How can a binder grip a surface that mixes greasy patches with charges and exposed backbone? That is the problem at this site on the rod shape-determining protein RodA from Neisseria, where a helix lies beside a strand and its flanking loops. Covering nonpolar atoms generally pays, but a polar group that gives up its water needs a new partner.

The target sequence, which may be one domain of the protein: MLIEENTATAATAITAYHQGVIEAGGEMWTQPIVLKSDTITLMADKKPLELHTGDFFQTASDEVLPEVIIVGTGAKQEFIHPKIIAEAASRGVGLECMNTASACRTLVLLQGEGRSVWAWLWP

The starting binder, a nanobody (VHH): EVQLVESGGGLVQPGRSLTLSCAASGFTVSTYVMGWYRQAPGKQRELVAAIQGDLADYADSVKGRFTISRDNAKNSIYLQMNSLRPEDTALYYCAAAKLLYSVTTYWGQGTQVTVSS

Predicted structure:
Amino acid sequence: MLIEENTATAATAITAYHQGVIEAGGEMWTQPIVLKSDTITLMADKKPLELHTGDFFQTASDEVLPEVIIVGTGAKQEFIHPKIIAEAASRGVGLECMNTASACRTLVLLQGEGRSVWAWLWP
Amino acid sequence: EVQLVESGGGLVQPGRSLTLSCAASGFTVSTYVMGWYRQAPGKQRELVAAIQGDLADYADSVKGRFTISRDNAKNSIYLQMNSLRPEDTALYYCAAAKLLYSVTTYWGQGTQVTVSS
């Protein structure tokens, strides 16, 4: 899948995805990544079901929360713990899981609409 | 109209069990992330258990004692609470979260659980 760059967030824009490789921020990523605001960082070596609420939300933070968190779990959709989704919902954050191809398309769409979106992506 | 109606609360002695029920109308429970929350006096509301599809999980304070379940035919969720302790005393709420690249959360009115000798 090739994703054309959107002018809204070029510094962290996803420009392509194919299995095992995410092209974002002018680099190629073969390890799991986190996209927050204007930054891309490597994710700790965890599977989706090993994530906890603290992986998404810091306890003592001035952080402005996004409207949506997108979780792309790789080639096929996997699950994260429902309590994480419920706790995000209680903070007013929609947390949605899908395969990474769908996550990349959704992220580009939401960013193009000017929505505040974070992403956790497995290539 | 979405509605969530909790029942099954009451006064029980420590070490005993209760089952809470939450009957849903206006939506299908299997299509939402469903949860039980509780709020003790002077404390913030906290998640107790959540279920989505066949996957369930729990707050650390209740693991091994509480079980969340879903009955799709009755459009209901339940919370089986075993080995109750005084610190489980709280108002228990049923909640449903709808996700569509945003979030809407619906709450019941709550059912009181009091654990006291």

All structures and binding effects here are model predictions, and experiments might show something different. Numbering runs sequentially along each chain and follows no antibody scheme.

What does Y101K do to the starting design? In the binder's CDR3, Y101 rests against target E96 and T106, and its backbone hydrogen bonds to E96 and R115. Predicted binding is weaker. Lysine keeps only the bond to R115, and binder L100 and Y58 lose their backbone bonds to the target, despite some new packing elsewhere. A flexible, charged chain is probably a poor substitute for a broad ring that steadies the loop.

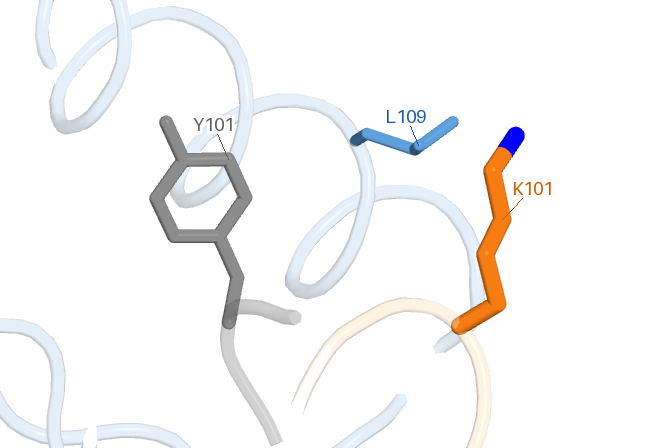
Y101K is shown near target L109, with the old binder laid onto the new pose, the old side chain gray, the new one orange and the target blue. Dashes in these pictures mark polar contacts in a single prediction; the text goes by what most predictions agree on, which may be fewer bonds.

How does S102W fare next door, where the binder's serine only grazes target V68, G94, E96 and R115? The mutation is predicted to diminish binding. The mutant has no reliable pose from which to read contacts, but the bulky indole may not fit where this loop meets the target.

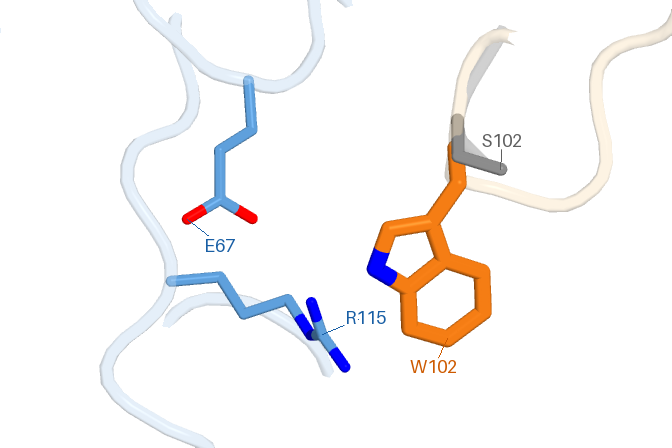
S102W is shown with target E67 and R115.

What about D57L in CDR2? The binder's aspartate hydrogen bonds to target H81 and lies against both H81 and K83. The modelled interaction gets much weaker, and the binder can no longer be placed with confidence. Leucine is branched like aspartate but its side chain cannot hydrogen bond, which may matter beside these polar residues.

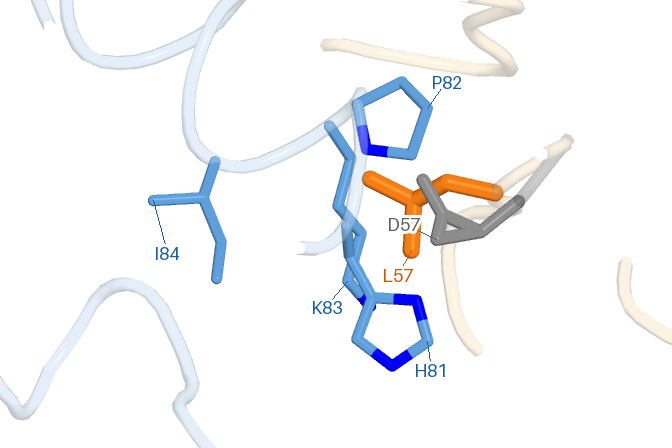
D57L, laid onto the earlier design's pose, appears with target H81, P82, K83 and I84.

Binder L99, in CDR3, leans on target E96, so what follows from the more polar L99N? The change is computed to be strongly unfavorable, and no dependable pose emerges. A likely lesson is that touching a glutamate need not call for a polar partner, since leucine can cover its methylene groups and the nonpolar surface nearby.

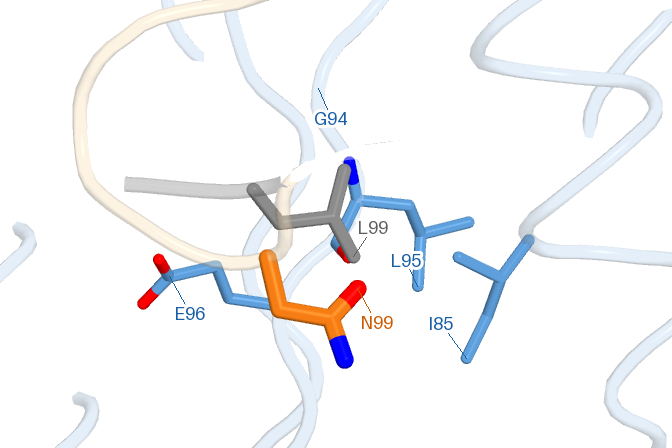
L99N is shown with target I85, G94, L95 and E96.

What if D57T puts a hydroxyl in place of the binder carboxylate that meets target H81 and K83? Predicted binding is far weaker, with the pose left uncertain. Polarity alone seems insufficient here, and threonine's branch next to the backbone may crowd the site or misdirect its hydroxyl.

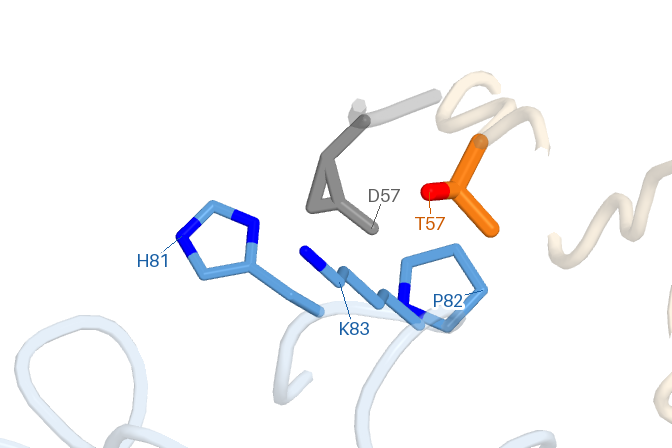
D57T is shown with target H81, P82 and K83.

How does the interface respond to L55D, which replaces a CDR2 leucine resting on target P82? This mutation is predicted to diminish binding sharply, and the mutant's contacts cannot be trusted. Proline offers a nonpolar ring and no hydrogen bond donor, so a carboxylate would presumably shed water there and get little back.

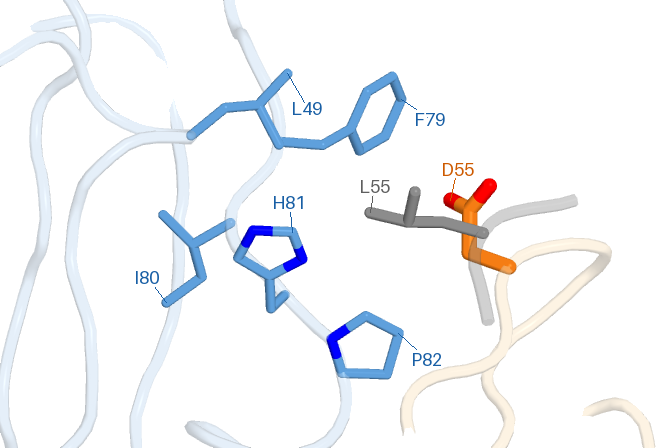
L55D is shown with target L49, F79, I80, H81 and P82.

And if that same leucine on target P82 becomes methionine, in L55M? Predicted binding is stronger, and this mutant becomes the current lead. M55 keeps P82 and also reaches target L49, while binder V33 picks up A86. The longer, flexible chain probably extends the nonpolar contact that aspartate could not supply.

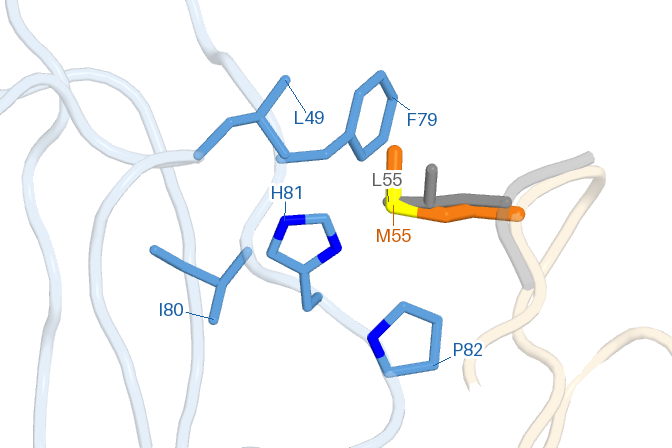
L55M is shown with target L49, F79, I80, H81 and P82.

What happens when S102G removes the binder side chain that skims target V68, G94, E96 and R115? The modelled interaction gets stronger, so the current lead now carries L55M/S102G. Glycine only brushes those same residues and E67, and binder V33 loses its contact with A86, so the contacts do not explain the gain. Given the result with tryptophan, the loop may prefer minimal bulk here, or a backbone shape that glycine adopts easily.

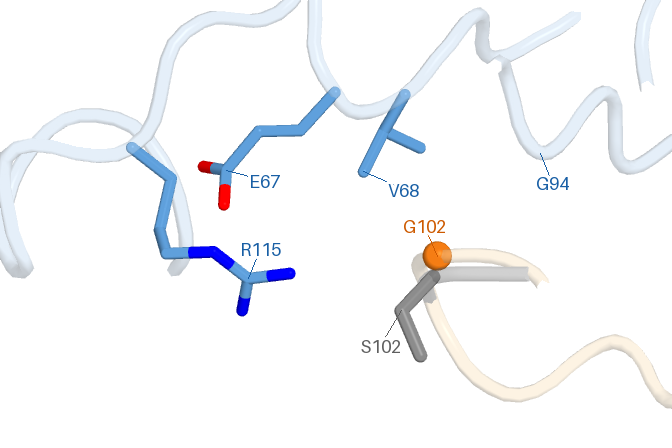
S102G is shown with target E67, V68, G94 and R115.

Where does V103Y take the current lead? This CDR3 valine nestles against target A89, G92, V93 and G94. The mutation is computed to be highly unfavorable. Tyrosine touches V68 and G94 but gives up the rest, and binder Y101 loses both its packing and its backbone bond with E96. Binder Y37 does gain packing on A86, but the ring seems too large for the valine's niche and likely displaces the loop.

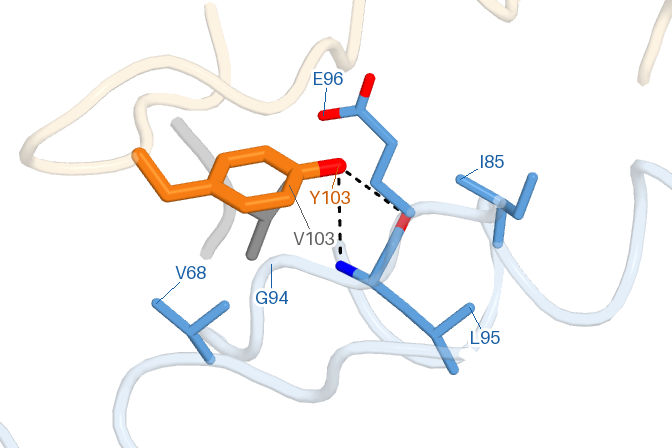
V103Y, with the old binder laid onto the new pose, appears with target V68, I85, G94, L95 and E96.

What should we expect of D57S? In the current lead, D57 lies against target H81 and K83, hydrogen bonding to H81 and to the backbone of K83. The mutation is predicted to boost binding, making L55M/D57S/S102G the current lead. Serine lets go of H81 but keeps both interactions with K83. A small polar group seems to suit this spot: serine can make the bond that leucine cannot, lacks threonine's extra methyl, and may be cheaper to bury than aspartate.

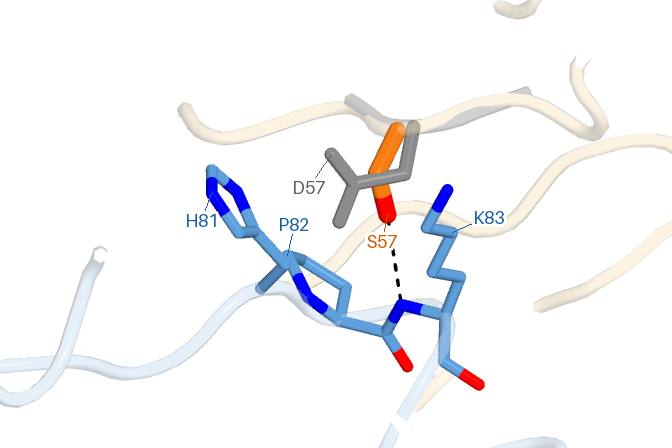
D57S is shown with target H81, P82 and K83.

How does Y101E play out? The binder's tyrosine now contacts target I70, E96, T106 and L110, with backbone bonds to E96 and R115. Predicted binding is much weaker. Glutamate makes no lasting contact, and the losses spread: binder V33 trades I85 for A86, L47 loses A86, and L99 loses G94. Repulsion from E96 may contribute, but since lysine also fares poorly, the missing ring is the likely common cause.

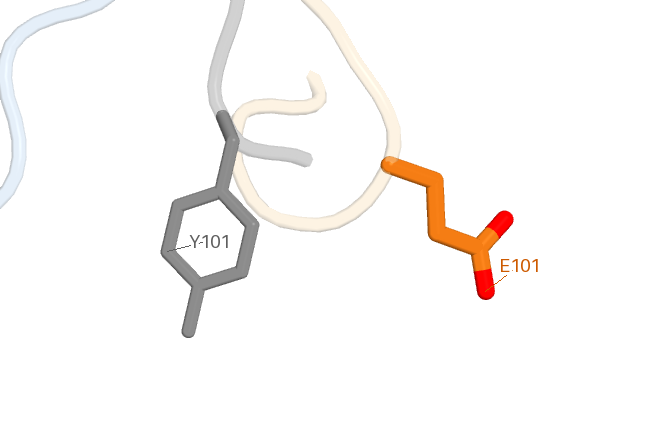
Y101E is shown with the old binder laid onto the new pose and no target residue close enough to draw.

What comes of A56T, at a CDR2 alanine in glancing contact with target P82? Predicted binding is essentially unchanged, and the current lead stays. Threonine touches P82 just as lightly, although binder M55 loses L49. This side chain probably contributes little to the interface.

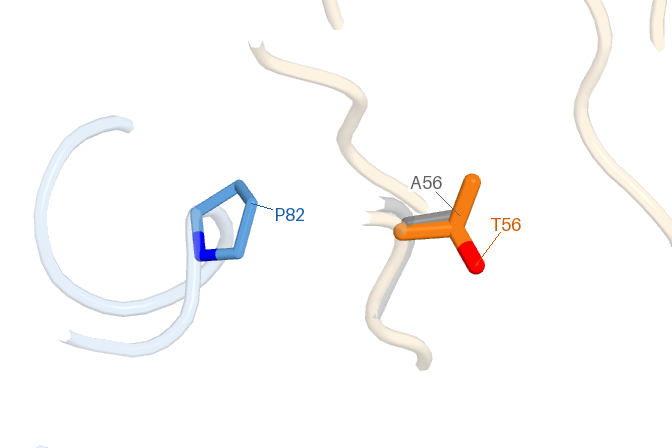
A56T is shown with target P82.

Binder V33, in CDR1, sits against target I85, so what does the larger hydrophobe of V33W do? The modelled interaction gets far weaker, and no convincing pose remains. Valine probably fills the available space already, and an indole would hold the binder off the helix.

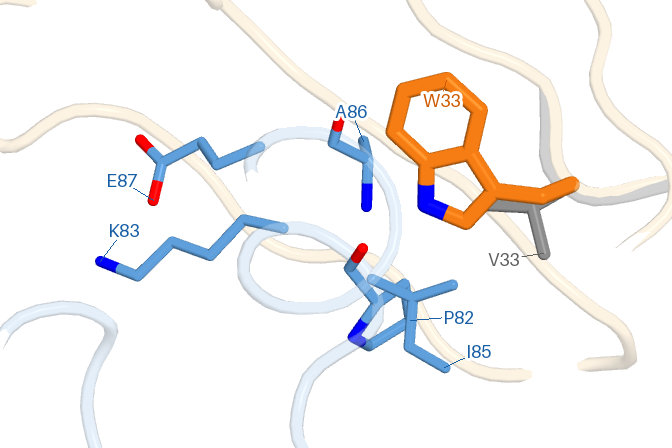
V33W, laid onto the earlier design's pose, appears with target P82, K83, I85, A86 and E87.

What is the effect of T31S, at a CDR1 threonine with no persistent target contact? It is computed to be about neutral and is not carried forward. Serine makes no steady contact either, so the lost methyl presumably has no role at the interface.

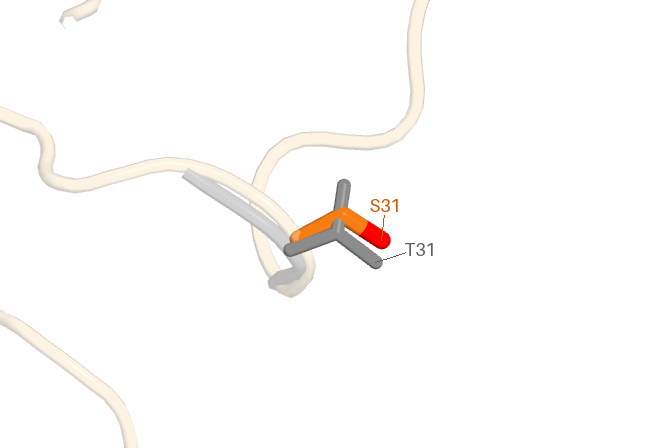
T31S is shown with no target residue close enough to draw.

How about the same exchange in CDR3, T105S, where the threonine brushes target A89? Predicted binding stays about level, and the current lead is retained. Serine brushes A89 too, suggesting that this light contact does not depend on the methyl.

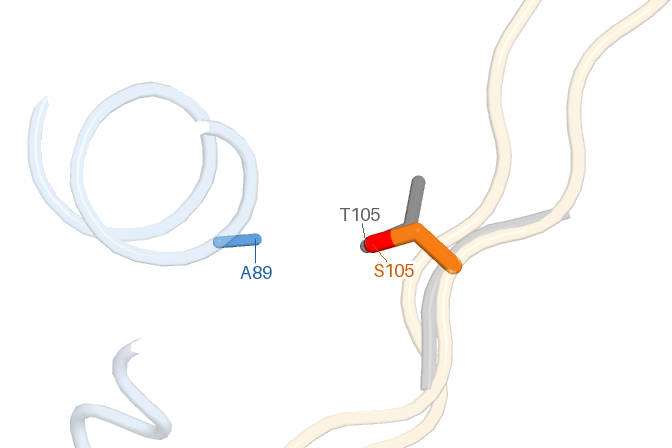
T105S is shown with target A89.

What does Y58P do in CDR2, where the tyrosine's backbone hydrogen bonds to target K83? The modelled interaction is about as strong as before, and the mutation is not kept. Proline loses that bond and only grazes K83, but binder D60 gains a salt bridge to K83, and binder Y37 swaps packing on target S90 for a hydrogen bond. These gains and losses may roughly cancel.

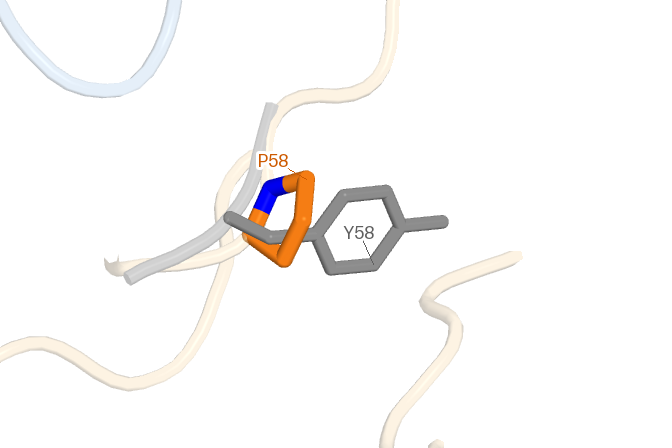
Y58P is shown with no target residue close enough to draw.

The best design of the series is L55M/D57S/S102G, with a confidently modelled interface and far stronger predicted binding than the start.

Its sequence: EVQLVESGGGLVQPGRSLTLSCAASGFTVSTYVMGWYRQAPGKQRELVAAIQGDMASYADSVKGRFTISRDNAKNSIYLQMNSLRPEDTALYYCAAAKLLYGVTTYWGQGTQVTVSS

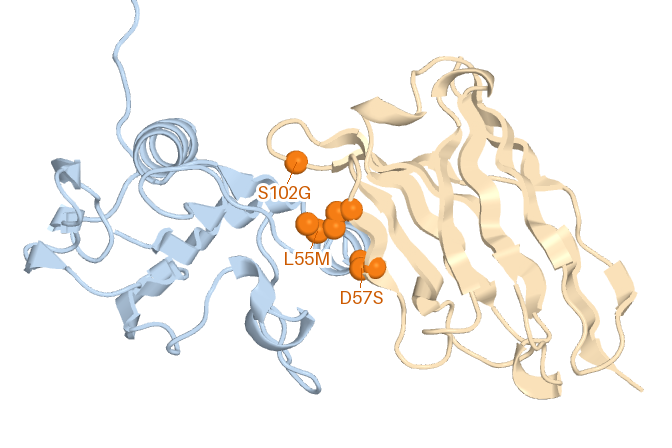
The whole final complex is shown with the target pale blue, the binder pale orange and the side chains that differ from the start as orange spheres.

What, then, does this target want from a binder? Around its helix, the predictions favor a flexible nonpolar side chain at binder position 55, where methionine covers target L49, F79 and P82, and a small polar one at 57, where serine bonds to the backbone of K83. They also favor compact valine over tryptophan at 33, against I85. Binder Y37, L47, A50 and Q52 complete this face, though no mutant tests them.

Along the target's strand, the predictions favor leucine at binder position 99, over I85, G94 and E96, and tyrosine at 101, against I70, E96, T106 and L110. Glycine suits 102 and valine suits 103, in a loop whose backbone bonds to target E96 and R115. The substitutions tried at binder 31, 56, 58 and 105 make little predicted difference. The predictions argue against large rings at 33, 102 and 103, either charge at 101, aspartate at 55, asparagine at 99, and leucine or threonine at 57.